Reading an antibody interface with an excisionase family protein

The starting design is an antibody Fv modelled against a bacterial excisionase family DNA binding protein. Its heavy-chain loops lie along a stretch of helix, loop and strand, while the light chain reaches a neighbouring helix and the loop beyond it.

Target: MSDELEVEPPQPVVNETPYAFSIENAALYTGSSVWEIRDALRRGDLTPSYRGTKIRIKRSELEAWVDAMPNERL

Starting design: VH: QVQLQQSGGGSVKPGGSLKLSCSASGFNILNFSMSWVRQTPEKRLEWVASMFVDGEPDYPDTVKGRFTISRDTVKNIVYLQMSSLRSEDTAMYYCVRIKTGSYYWGQGTTVTVSS VL: DVLLTQTPLSLPVSLGEQASISCRSSQSLLLANGYNNLEWYLQKPGQSPKLLIYKASLLESGVPDRFSGSGSGTDFTLKISRVEAEDLGIYYCFQRFGDPYTFGGGTKLEIK

The predicted pose of the binder on its target:
């Protein structure tokens, strides 16, 4: 009897897929460097939100940025 | 509705100073890099300043040390302070909101530098 | 500095003709992410420049599909499949790959 009859309810998965990311977590989430995320913000490829003075990047913004990447190297 | 309302242009003699204003509405200037681009009478376009979204300014060598970009995030205004003006600075100056695929340009402000 | 060279400087056309404008860069504009950091703008008489194409080939929202962009690295082309009167004006290419950011010298599209 492995794991097929676990009775514990599944936890909400919000902590696996945050609504918004720090710059560091955006880099991890996308497989990018921190430098690439900062550069994209400066170029206007990503638009920040803020929590206090700290930059946040909404998941929808970050996913759209990744989805716009080409499928092959040129 | 996004708007960039520019003001502060005019005529000035060489060596003079002007301060251009770009009042933004419909968005928060903290969320975007903002730039100034000028168009010479010969219709050439030249980038002259950026305020990056992280608050760092940048300039080409042609104006570095003479022009200063700044912003007032409470009033939602971007400025270009121009000093030591030369005749080759005569141009239409545009304020630009930087967003890939969604750039927005102000209406332009004329600056004339002549004796 | 990255120099952008546009050809031709002036392009007289008849309405309904195809037009083709070239932009050549002194350096490759290809980013590590596979996109080219090149844009095309149209400035109609009496107006601010307006973005047509970004990342060399992607159409800005609301731009008619008779416009297309192509090229990679150093050589880029803007094509208009059937020129209409509202397409007249000056076309500029623009790069944000290198510092300073630079424009091409412009190509005036005008009626023959």
């Amino acid at each position: 009897m492995s794991d097929e009859l676990e009775v514990e309810p599944p936890q909400p998965v919000v902590n696996e897929t945050p609504y918004a990311f720090s710059i560091e977590n955006a880099a991890l989430y996308t497989g990018s460097s921190v430098w690439e995320i900062r550069d994209a913000l400066r170029r206007g490829d990503l638009t920040p939100s803020y929590r206090g003075t700290k930059i946040r990047i909404k998941r929808s913004e970050l996913e759209a940025w990744v989805d716009a990447m080409p499928n092959e190297r040129l | 509705q996004v708007q960039l309302q520019q003001s502060g242009g005019g005529s000035v003699k060489p060596g003079g100073s002007l301060k251009l204003s770009c009042s933004a509405s419909g968005f928060n200037i903290l969320n975007f890099s903002m730039s100034w681009v000028r168009q010479t009478p010969e219709k050439r376009l030249e980038w002259v300043a950026s305020m990056f979204v992280d608050g760092e300014p940048d300039y080409p060598d042609t104006v570095k040390g003479r022009f200063t970009i700044s912003r007032d995030t409470v009033k939602n205004i971007v400025y270009l302070q121009m000093s030591s003006l030369r005749s080759e600075d005569t141009a239409m100056y545009y304020c630009v909101r930087i967003k890939t695929g969604s750039y927005y340009w102000g209406q332009g402000t004329t600056v004339t530098v002549s004796s | 500095d990255v120099l952008l060279t546009q050809t031709p400087l002036s392009l007289p056309v008849s309405l309904g003709e195809q037009a083709s404008i070239s932009c050549r860069s002194s350096q490759s504009l290809l980013l590590a992410n596979g996109y080219n950091n090149l844009e095309w703008y149209l400035q109609k008489p009496g107006q601010s420049p307006k973005l047509l194409i970004y990342k060399a080939s992607l159409l800005e929202s609301g731009v008619p599909d008779r416009f297309s962009g192509s090229g990679s690295g150093t050589d880029f082309t803007l094509k208009i499949s059937r020129v209409e009167a509202e397409d007249l004006g000056i076309y500029y290419c623009f790069q944000r790959f290198g510092d300073p950011y630079t424009f091409g010298g412009g190509t005036k599209l005008e009626i023959k």

Binder residues carry H: (heavy) or L: (light) and are numbered sequentially along each chain; unprefixed residues belong to the target. All structures and effects come from computer modelling, not from measurement.

Arg42 forms a salt bridge with H:Asp54, rests against H:Phe52 and takes a backbone hydrogen bond from H:Ser33. Arg43 lies among H:Ile98, L:Leu31 and L:Arg96. H:Thr100 hydrogen-bonds to Gly44 and Asp45, and H:Leu30 to Tyr50, while L:Tyr35 covers Ala68, Met69 and Pro70. This design is the current lead until a variant surpasses it.

How does L:p.Leu30Met + L:p.Asn33Asp + L:p.Lys55Trp affect binding? Prediction: impaired binding. The original residues only graze Leu74, Pro70 and Asp45, respectively, and the variant has no reliable pose. Trading lysine for bulky tryptophan near acidic Asp45 may forfeit a useful attraction.

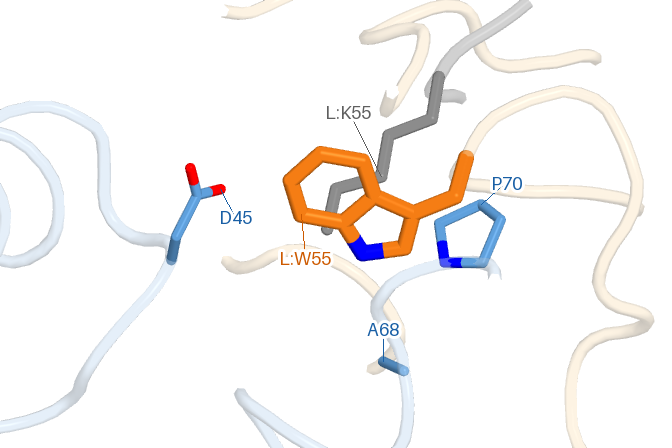
L:p.Lys55Trp beside Asp45, Ala68 and Pro70, with the old side chain gray, the new one orange and target residues blue. Each close-up shows one of several predicted models, with close polar atoms joined by dashes; the text follows the consensus of the predictions, so the two can differ.

Is H:p.Asn31Arg + H:p.Val53Ile + L:p.Leu30Lys beneficial, detrimental or neutral? Prediction: detrimental. In the lead, H:Val53 rests on Leu41 and Pro48, and the other two residues make faint contact. The variant cannot be placed confidently, leaving the cause unclear.

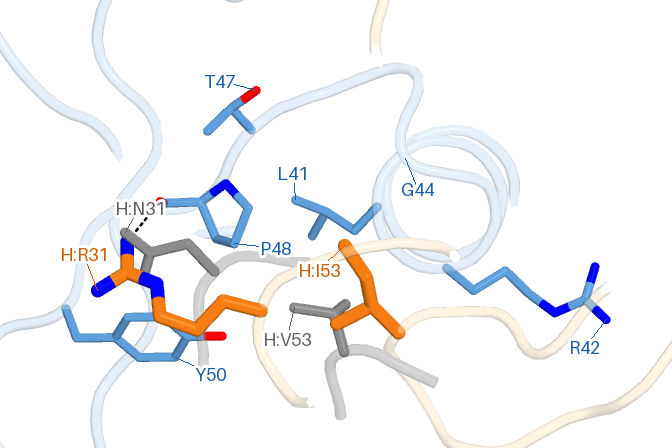
H:p.Val53Ile and H:p.Asn31Arg near Leu41, Thr47, Pro48 and Tyr50.

Suppose H:p.Val53Phe + H:p.Thr100Ser + L:p.Tyr35Met is introduced: what happens to binding? Prediction: probably little change. H:Phe53 extends valine's contacts to Arg42 and Ile55, and H:Ser100 keeps threonine's hydrogen bonds. L:Met35, however, loses tyrosine's bond to the Ala68 backbone and most of its packing. Gains and losses may cancel, and the lead stays.

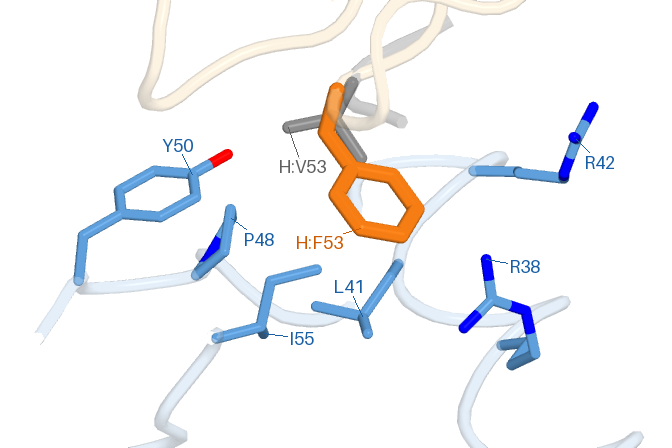
H:p.Val53Phe among Leu41, Arg42, Pro48 and Ile55.

What is the binding outcome of H:p.Glu56Ile + L:p.Leu31Gly + L:p.Asn37Gly? Prediction: impaired binding. No dependable pose emerges. The glycines remove side chains that lie against or near Arg43, and isoleucine removes a negative charge near Arg42, so both arginines plausibly lose support.

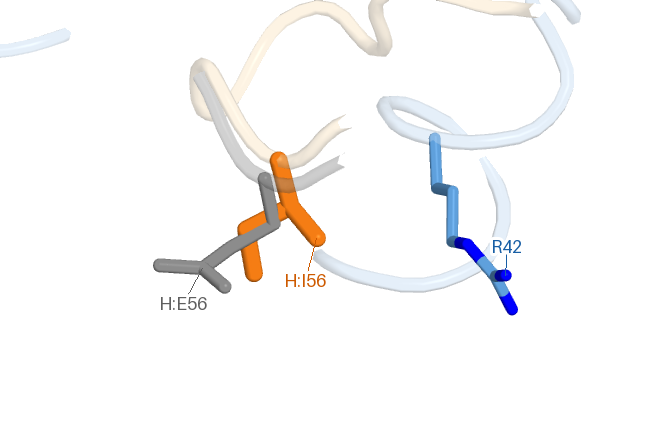
H:p.Glu56Ile beside Arg42.

Which label fits H:p.Thr100Ser + L:p.Asn33Thr + L:p.Tyr35Phe: beneficial, detrimental or neutral? Prediction: beneficial, and this variant becomes the current lead. H:Ser100 preserves the bonds to Gly44 and Asp45. L:Phe35 gives up the bond to Ala68 but keeps the ring's packing and adds Trp65, suggesting that this largely nonpolar patch needs no hydroxyl. L:Thr33 brushes more of the surface than asparagine does, and the L:Phe97 backbone gains a bond to Arg43.

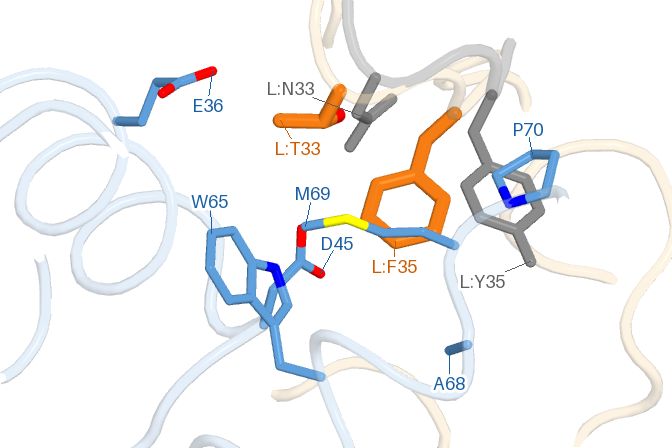
L:p.Tyr35Phe and L:p.Asn33Thr near Trp65, Ala68, Met69 and Pro70.

What would H:p.Asn31Gln + H:p.Phe52Tyr + H:p.Val53Pro do to binding? Prediction: hardly anything, so the lead is kept. The longer H:Gln31 turns light contact into packing against Thr47 and a bond to the Pro48 backbone. H:Tyr52 still meets Arg42, and H:Pro53 exchanges valine's packing for a backbone bond to Tyr50. Possibly offsetting the gains, H:Asp54 loses packing against Arg42 and H:Lys99 its salt bridge with Glu61.

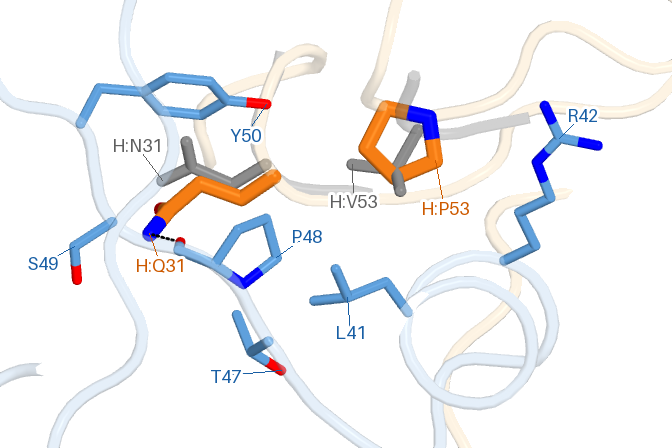
H:p.Val53Pro and H:p.Asn31Gln along Thr47, Pro48 and Tyr50.

How does binding respond to H:p.Phe32Tyr + H:p.Ser33Tyr + L:p.Gly34Asp? Prediction: greatly impaired binding. In the lead, H:Phe32 leans on Thr47, H:Ser33 bonds to the Arg42 backbone and L:Gly34 skims Pro70. All three grow, and no convincing pose remains. Crowding where serine approaches the target backbone is one possible cause.

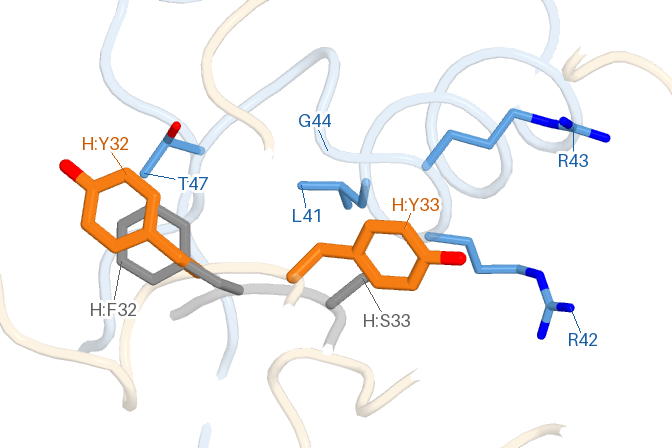
H:p.Ser33Tyr and H:p.Phe32Tyr near Arg42, Arg43 and Thr47.

Would you call H:p.Asn31Gln + H:p.Phe52Tyr + L:p.Ala32Ser beneficial, detrimental or neutral? Prediction: beneficial, giving a new current lead. H:Gln31 again bonds to the Pro48 backbone, and H:Tyr52 keeps a ring against Arg42. L:Ser32 donates a hydrogen bond to Glu36, which alanine only grazes. The added bonds may outweigh the loss of L:Phe97's bond to Arg43, though no single substitution can be credited.

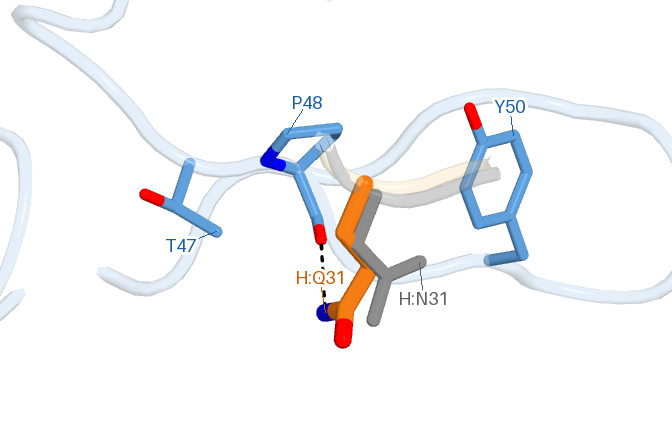
H:p.Asn31Gln beside Thr47, Pro48 and Tyr50.

If H:p.Ser33Tyr + H:p.Ser100Asp + L:p.Ser32Phe is introduced, what becomes of binding? Prediction: it probably weakens sharply. The variant finds no trustworthy pose. It replaces three serines that hydrogen-bond to Arg42, Gly44 and Asp45, and Glu36, respectively. Two become bulky rings, and the new aspartate could repel Asp45.

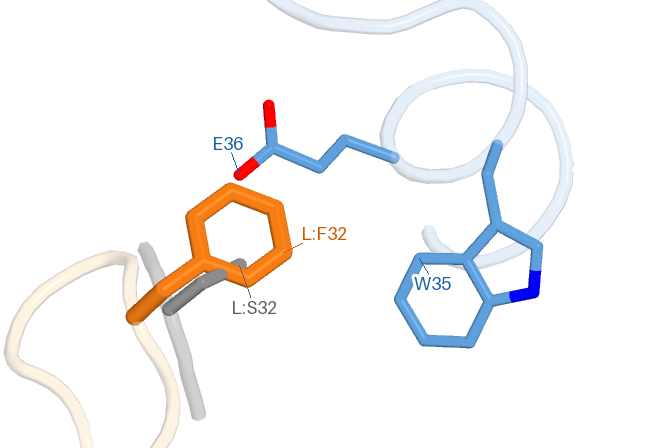
L:p.Ser32Phe, laid onto the lead's pose, beside Trp35 and Glu36.

What binding outcome follows from H:p.Val53Ala + H:p.Ile98Phe + L:p.Ser32His? Prediction: severely impaired binding. The placement is too uncertain to show new contacts. Alanine offers less surface to Leu41 and Pro48, phenylalanine may crowd Arg42 through Gly44, and histidine may not reproduce serine's bond to Glu36.

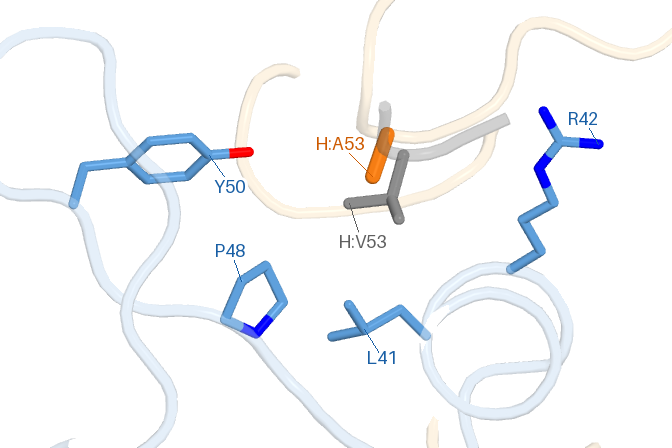
H:p.Val53Ala, laid onto the lead's pose, near Leu41, Pro48 and Tyr50.

Is H:p.Leu30Ile + H:p.Val53Leu + L:p.Gly34Phe beneficial, detrimental or neutral? Prediction: strongly detrimental. The lead's contacts at stake are with Tyr50, Leu41 and Pro48, and Pro70, respectively, and no reliable pose replaces them. Size alone at H:53 is an unlikely explanation, since phenylalanine fits there in an earlier variant. Losing glycine's backbone freedom may disturb the light-chain loop.

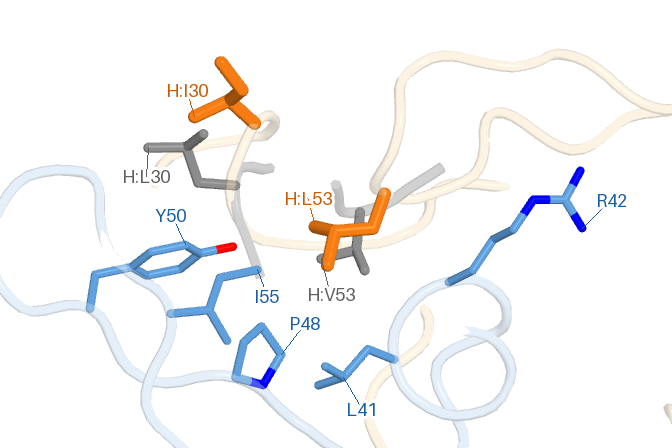
H:p.Val53Leu and H:p.Leu30Ile near Leu41, Pro48 and Tyr50.

Suppose the binder carries H:p.Tyr52His + H:p.Asp54Thr + L:p.Leu30Ile: how does it bind? Prediction: probably more weakly. H:His52 still lies against Arg42, and L:Ile30 gains contact with Leu74. H:Thr54 meets Arg38 and Leu41 but cannot form aspartate's salt bridge with Arg42. The added packing appears not to repay that loss.

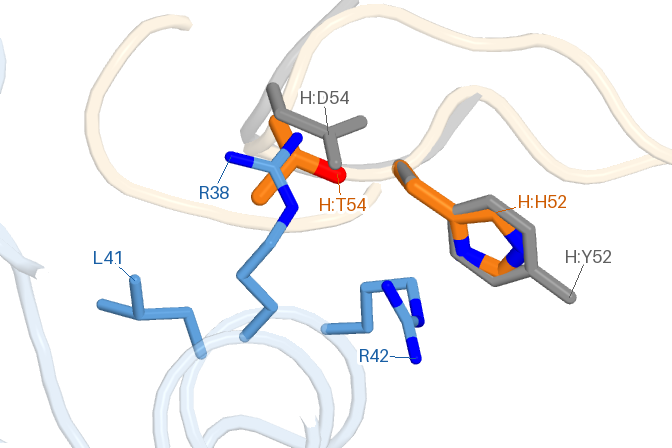
H:p.Asp54Thr and H:p.Tyr52His beside Arg38, Leu41 and Arg42.

How does H:p.Leu30Arg + H:p.Val53Pro + L:p.Arg96His affect binding? Prediction: improved binding, and the variant takes over as the current lead. H:Arg30 retains leucine's contacts with Tyr50 and reaches the Gly52 backbone with a hydrogen bond. H:Pro53 again swaps packing for a backbone bond to Tyr50. L:His96 hydrogen-bonds to Arg43 and packs against it, without arginine's positive charge close by. Relieving that repulsion plausibly helps, although the substitutions are not tested separately.

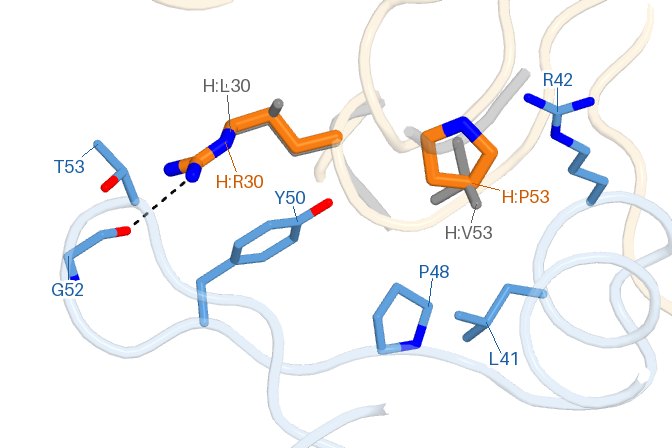
H:p.Val53Pro and H:p.Leu30Arg near Pro48, Tyr50 and Gly52.

Which describes H:p.Ser33Arg + H:p.Glu56Asp + L:p.Gly34Leu: beneficial, detrimental or neutral? Prediction: highly detrimental. The model gives no credible pose. H:Glu56 and L:Gly34 have only marginal contacts in the lead, whereas H:Ser33 bonds to the Arg42 backbone. Like tyrosine, arginine may be too large there, and it also brings positive charge toward Arg42 and Arg43.

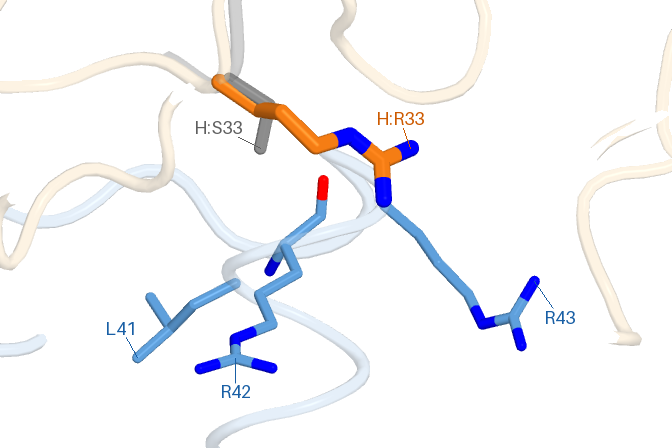
H:p.Ser33Arg, laid onto the lead's pose, beside Leu41, Arg42 and Arg43.

What would happen to binding with H:p.Tyr103Asp + L:p.Gly34Met + L:p.His96Trp? Prediction: it likely weakens. L:Trp96 packs against Arg43 but loses histidine's hydrogen bonds. H:Asp103 drops tyrosine's faint contact with that arginine, and L:Leu31 loses its packing there too. L:Met34 reaches Arg73, apparently without making up for the looser hold on Arg43.

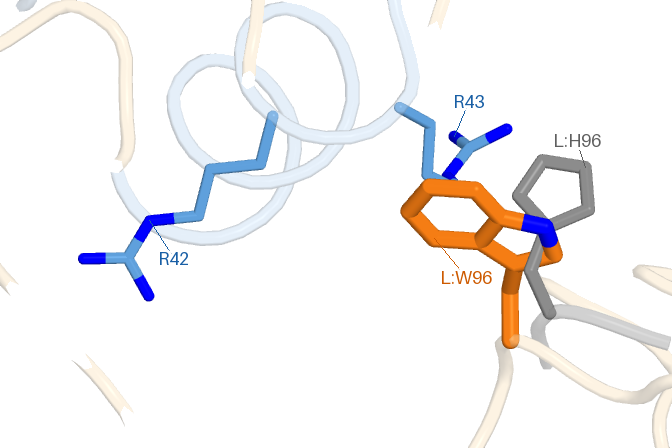
L:p.His96Trp beside Arg42 and Arg43.

The best design overall is the lead reached with H:p.Leu30Arg + H:p.Val53Pro + L:p.Arg96His. It also carries H:p.Asn31Gln + H:p.Phe52Tyr + H:p.Thr100Ser + L:p.Ala32Ser + L:p.Asn33Thr + L:p.Tyr35Phe. It is predicted to bind far better than the starting design, with moderate confidence in the modelled interface.

Final design: VH: QVQLQQSGGGSVKPGGSLKLSCSASGFNIRQFSMSWVRQTPEKRLEWVASMYPDGEPDYPDTVKGRFTISRDTVKNIVYLQMSSLRSEDTAMYYCVRIKSGSYYWGQGTTVTVSS VL: DVLLTQTPLSLPVSLGEQASISCRSSQSLLLSTGFNNLEWYLQKPGQSPKLLIYKASLLESGVPDRFSGSGSGTDFTLKISRVEAEDLGIYYCFQHFGDPYTFGGGTKLEIK

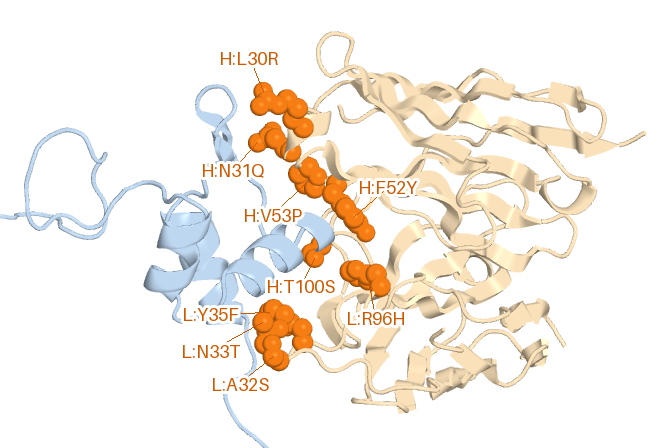
The final complex, with the target pale blue, the binder pale orange and side chains that differ from the start as orange spheres.

The predictions favor a binder built around Arg42 and Arg43. For Arg42, that means an acid at H:54, an aromatic ring at H:52 and a small hydrogen-bonding residue at H:33. For Arg43, it means packing from H:Ile98, L:Leu31 and L:Asn37, with a polar partner such as histidine at L:96.

Along Gly44 through Gly52, they favor hydrogen bonds, many to the target backbone, from H:Arg30, H:Gln31, H:Pro53, H:Lys99 and H:Ser100. Asp45 pairs with L:Lys55, Glu36 suits a small donor at L:32, and the patch from Ala68 to Pro70 suits a ring at L:35.

The predictions disfavor variants with bulk at H:33 or L:32, any tested replacement of L:Gly34, loss of the H:54 acid, or fewer contacts around Arg43. Because every variant combines substitutions, these preferences are inferences from groups of changes.